Side-chain changes in a minibinder against a calponin-homology domain protein

The target, a calponin-homology (CH) domain-containing protein from amniotes, had the sequence: MEPESLYNLLQAPGKVDPPAAETLAQGEKRKYLPPTSRKDPRFEELQKALMEWINTELLPEHIVVRSLEEDMFDGLILHHLFQKLAGLKLNVEEIALTSASQRRKLTVVLEAANKSLQVQESQAKWSVESIFNKDLLATLHLLVALAKRFQPSLPLPANVQVEVITMESTKSGLKSEKSVEQLTECR

The starting binder, 65 residues long, had the sequence: NNDDEDAAEDAREERFLRGMLEMSEREMAMYKRRGGREGEREYHAWRRVFIESYMRLVRVLPRME

A model of the two together, with the target as the first chain:
């Protein structure tokens, strides 16, 4: 079984067909992380290092992150993590079972995080909507920023970058563009 | 069909997990009030149930309002 055969055919010119394409509204942009990027050893190392860090910090709460892509969207982990790192308490309920409450929690957490990181919302590489929609790269940007601010001694792999495909539904059809996204600094 | 069966299974899982969430929250509150070595031990045991139930629940709930 060749590991690249079918997926490479799907990556042929104009043939990026992730689930996001089926739900993409007119003018909406969606990022797609191709399998080669997902399998990049340095990308996997970064995710593992961040998950190990979070799981260590949140051990007293019995919170275990098993997937940065699937487990961060509702705000539970970011809520506890930021409170632990910053040594403060935020005025939000611990559990959030509706989309509205999850977005509200993310809003409170990200506003506090952006303040501590001295990042303007318009310049941040993350947002309430990107985190809620499980944008893994936005989530990683936020986590790297938090690690750099609150635990700069944390050994994260340097110069991690990945290829990203951005898709946009336009009046003339689906448009895609490849780019490289830098997740950690060169050092 | 498969969509109807999946929806019914999710609804059963949701009911179960909401029950577990409510029960574990009550038990946590009770043992936190009791305190002591036994209270602390039982609080943490129920907290693990609470967190697991919550994290499973958000995966089966619809993501739209």

The site on the target included a stretch from Glu61 to Arg66, a helical region around Asp71 and Leu76, and a loop bearing Glu94, Ile95 and Leu97. The binder met it with its second helix. All structures and binding outcomes here were computed, and none came from an assay. Each step changed the best binder so far, called the baseline.

The first step combined Val49Leu and Met55Arg. Val49 had no steady contact, while Met55 rested against the target's Asp71 and Leu76. The variant was predicted to associate more readily and became the baseline. Arg55 still touched Leu76, but added a salt bridge to Asp71 and a hydrogen bond to the backbone of target Val64. These may have outweighed its closeness to the target's positive Arg66, although Leu49, without a steady contact, could also have contributed.

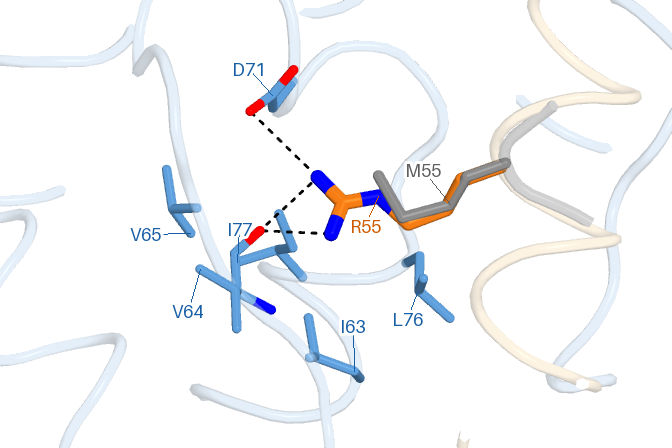
Met55Arg near target Val64, Asp71 and Leu76, with the old side chain gray, the new one orange and target residues blue. Here and below, any dashes link polar atoms that lie close in one sampled model; the discussion ignores those that don't recur across predictions.

Next came Ala45Met, at a second-helix position with no steady target contact. This binder was predicted to bind more tightly, and the change was kept. Met45 made no lasting contact either, so the contacts did not explain the gain.

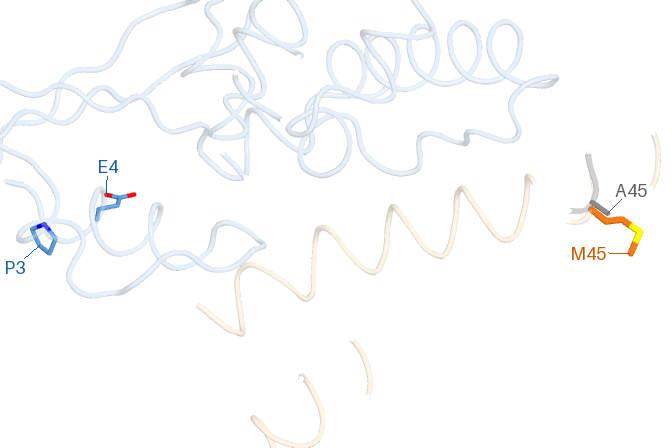
Ala45Met with target Pro3 and Glu4.

Ile51Val and Val58Gln altered residues that lay against the target's Ile63 and Phe73, respectively. The pair appeared highly unfavorable to predicted binding and was discarded. The complex could not be modelled with confidence. Shortening one hydrophobic side chain and making another polar plausibly weakened the interface's nonpolar center, but their effects could not be separated.

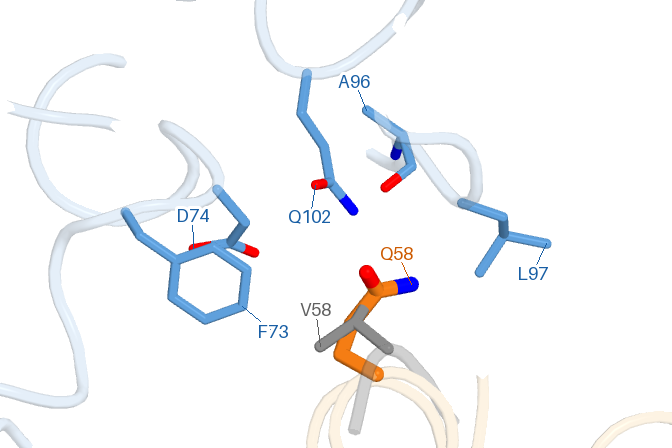
Val58Gln, laid onto the earlier pose, with target Phe73, Asp74 and Leu97.

Arg48Leu and Glu52Lys followed. Arg48 leaned on the target's His62, and Glu52 formed a salt bridge with its Arg66. The variant was expected to associate less readily and was dropped. Leu48 still reached His62, whereas Lys52 had no steady partner. The lost bridge may have mattered, but so might replacing a long, charged arginine with leucine.

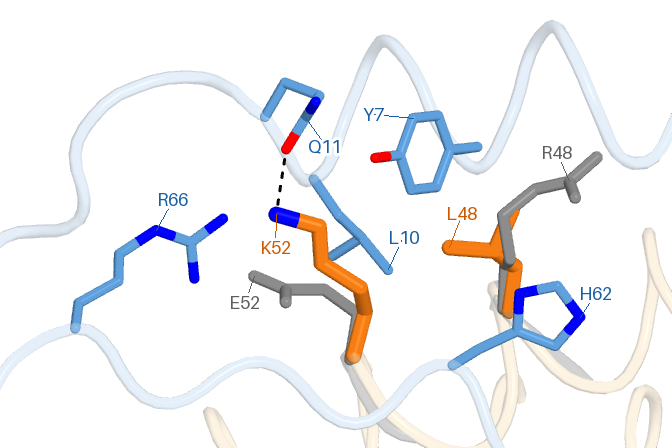
Arg48Leu and Glu52Lys with target His62 and Arg66.

Leu21Phe enlarged a first-helix residue that only grazed the target's Ile95 and Leu97. Modelled binding was looser, so leucine stayed. Phe21 settled against Ile95, yet the firmer contact brought no benefit. Perhaps the rigid ring fitted poorly between the binder's helices and the target loop.

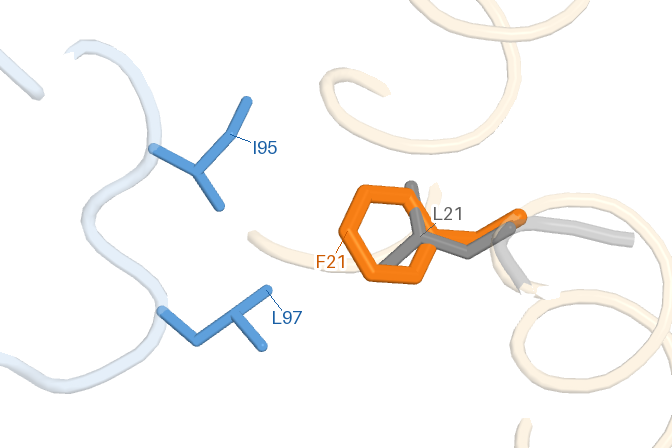
Leu21Phe with target Ile95 and Leu97.

Glu42Arg reversed the charge of a second-helix residue with no steady partner. The change was computed to favor binding and entered the baseline. Arg42 formed a salt bridge with the target's Glu2, and binder Arg63 gained contact with target Lys15. A positive charge probably suited the target's acidic amino terminus better than a negative one.

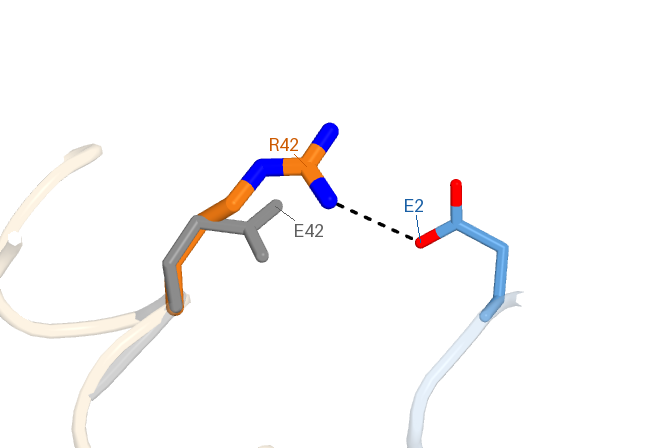
Glu42Arg with target Glu2.

The next step paired Glu52Ala with Leu61Phe. In this baseline, Glu52 touched the target's Tyr7 and Leu10, hydrogen-bonded to its Gln11 and bridged to its Arg66, while Leu61 lay against target Leu97. The variant was predicted to associate far less readily and was set aside. Ala52 retained only the contacts with Tyr7 and Leu10, and Phe61 lost its hold on Leu97. The binder's first helix also lost contacts with target Lys15. Either the missing polar bonds or an ill-fitting ring could have been responsible.

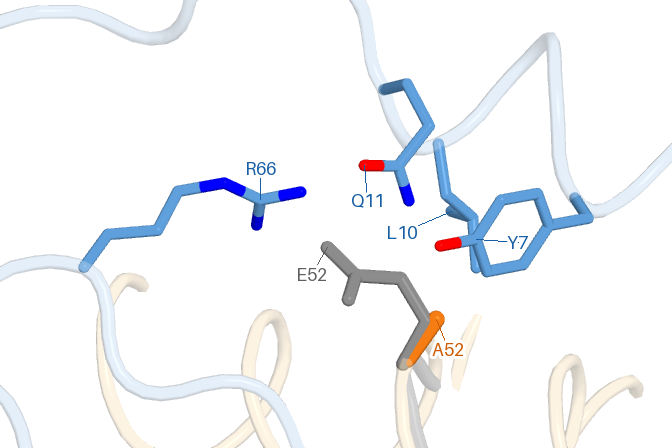
Glu52Ala with target Tyr7, Leu10, Gln11 and Arg66.

Trp46Tyr and Pro62Arg were then made together. Trp46 touched the target's Pro3 and Leu6, and Pro62 had no steady contact. Predicted binding tightened, and both changes were carried forward. Tyr46 gave up the tryptophan's contacts, but Arg62 lay against target Phe73 and hydrogen-bonded to the backbone of target Phe132, despite the like charge of nearby Lys134. Binder Tyr54, meanwhile, lost its hydrogen bond to target Asp74. The arginine's reach was a plausible source of the gain, as was removing a proline from a helix, though neither change was tried alone.

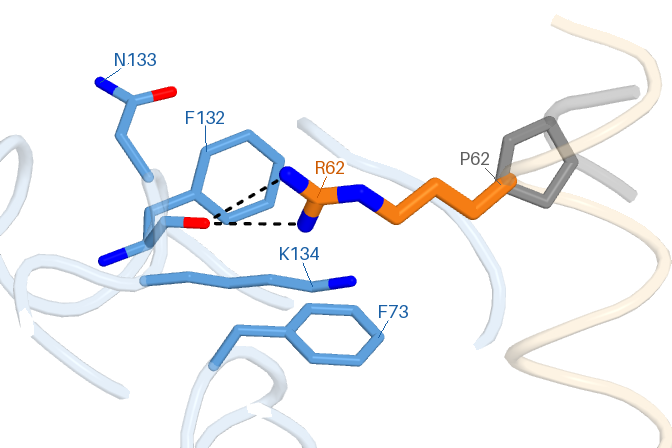
Pro62Arg with target Phe73, Phe132 and Lys134.

His44Ser and Arg47Tyr changed two residues that touched the target's His62. His44 also hydrogen-bonded to it, while Arg47 bridged to target Glu61 and Glu94 and bonded to the Glu61 backbone. The pair seemed unfavorable to modelled binding and was not kept. Ser44 hardly reached His62. Tyr47 touched it and hydrogen-bonded to Glu94, but a neutral ring could not replace the salt bridges. Binder Ile51 also slipped from target Ile63, so several losses probably added up.

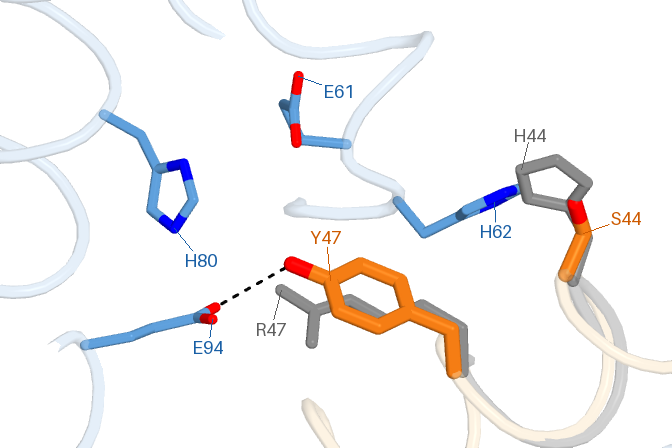
His44Ser and Arg47Tyr with target Glu61, His62 and Glu94.

Arg55Met, paired with Val58Ile, restored a starting residue. Arg55 contacted the target's Val64, Asp71 and Leu76, and Val58 its Phe73 and Asp74. The variant was expected to associate about as readily as the baseline, which stood. Met55 only touched Asp71, Ile58 kept the valine's partners, and binder Tyr54 regained its bond to Asp74. Arginine therefore seemed dispensable at 55, at least when isoleucine occupied 58.

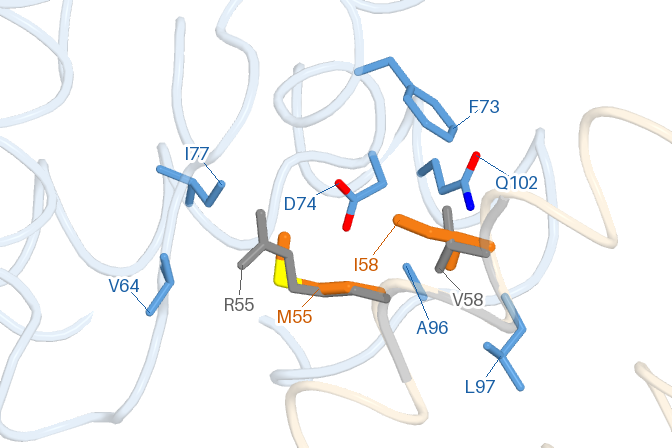
Arg55Met and Val58Ile with target Val64, Phe73 and Asp74.

Glu25Arg reversed a charge in the first helix, where the glutamate just brushed the target's Ile95. Computed binding was about the same, and the change was not adopted. Arg25 lay more fully against Ile95, but that nonpolar residue offered no partner for either charge, which may explain the indifference.

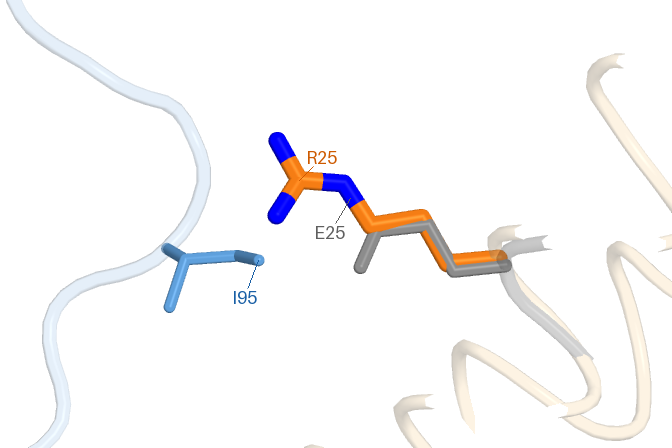
Glu25Arg with target Ile95.

Arg47Tyr was next combined with Arg55Phe, replacing the arginines that bridged to the target's Glu61 and Glu94, and to its Asp71. The combination appeared strongly unfavorable to predicted binding and was rejected. Tyr47 touched target Glu61 and His62 and hydrogen-bonded to Glu94, while Phe55 touched only target Ile77. Since methionine had been tolerated at 55, the likely causes were the missing charge at 47, a ring unsuited to 55, or both.

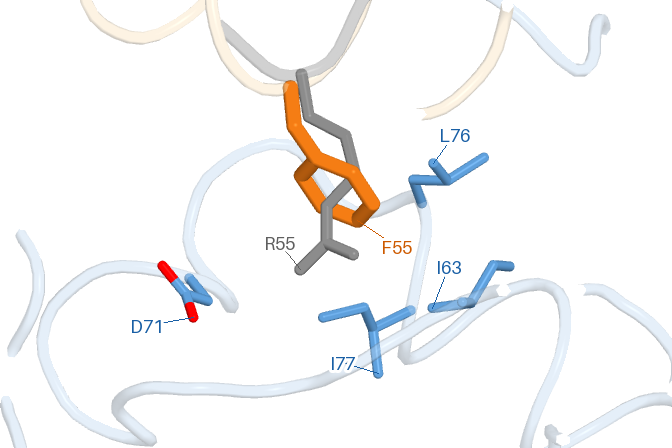
Arg55Phe with target Asp71, Leu76 and Ile77.

Glu25Ile and Ile51Met changed residues that skimmed the target's Ile95 and rested on its Ile63, respectively. The binder was predicted to bind much like the baseline, which was retained. Ile25 remained marginal. Met51 kept Ile63 and extended to target Glu61 and His62, while binder Arg47 lost its bond to the Glu61 backbone. Gains and losses may have cancelled.

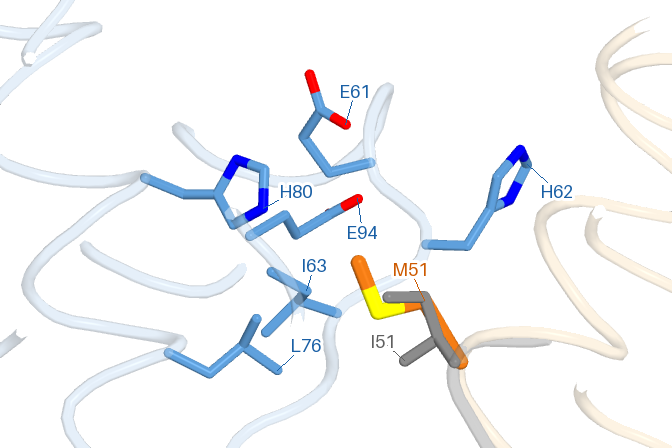
Ile51Met with target Glu61, His62 and Ile63.

Arg18His and Glu52Arg came next. Arg18, in the first helix, scarcely touched the target's Leu97, and Glu52 now only grazed its Arg66. Modelled association was essentially unchanged, and neither change was kept. His18 stayed peripheral, and Arg52 had no steady contact. An acid at 52 was apparently not essential in this baseline, which cast doubt on blaming that position alone for the earlier losses.

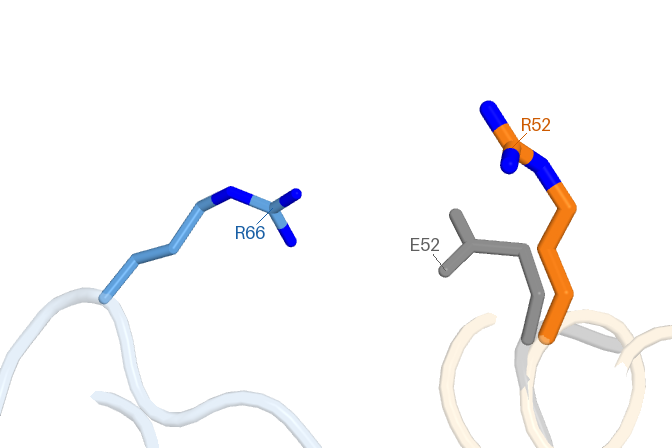
Glu52Arg with target Arg66.

Glu5Asp and Ser53Ala altered residues in the first and second helices, neither in steady contact with the target. The pair seemed inconsequential for predicted binding, and the baseline stayed. Asp5 found no partner and Ala53 only brushed target Leu10, as might be expected of small changes outside the main interface.

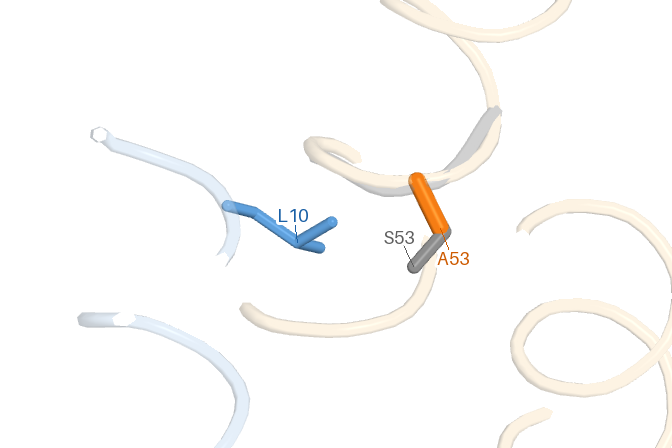
Ser53Ala with target Leu10.

The best design overall carried Glu42Arg, Ala45Met, Trp46Tyr, Val49Leu, Met55Arg and Pro62Arg. It was predicted to bind far better than the start, through a confidently modelled interface. Its sequence was: NNDDEDAAEDAREERFLRGMLEMSEREMAMYKRRGGREGERRYHMYRRLFIESYRRLVRVLRRME

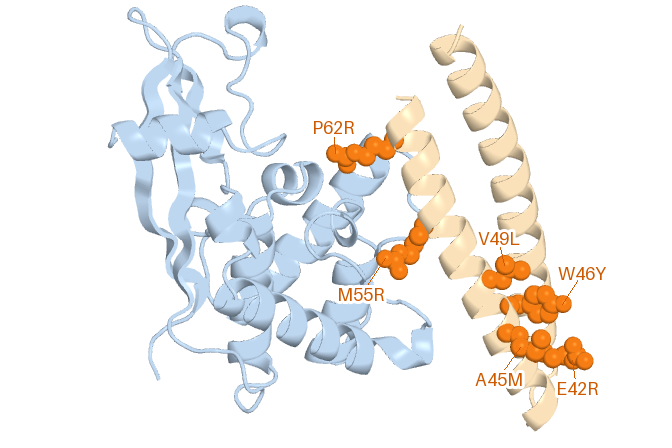
The final complex, with the target pale blue, the binder pale orange and side chains that differ from the start as orange spheres.

The predictions favored a second helix with a hydrophobic center and polar flanks. Binder Phe50, Ile51, Tyr54, Leu57, Val58 and Leu61 covered the target's Ile63, Phe73, Leu76, Ile95 and Leu97. Methionine at 51 and isoleucine at 58 were tolerated, suggesting a need for nonpolar side chains of adequate size. On the flanks, binder His44 and Arg48 met target His62, Arg47 paired with target Glu61 and Glu94, and Arg55 and Arg59 paired with target Asp71. Position 55 seemed to accept a flexible chain, either arginine or methionine. Arginine at 62 accompanied a predicted gain. Arginine at 42 and methionine at 45 each helped alone, although neither held a steady contact in the final model.

The predictions disfavored phenylalanine at 21, and valine at 51 together with glutamine at 58. Variants with leucine at 48, serine at 44, or aromatic rings at 47, 55 or 61 also fared worse, though each carried a second change that could share the blame.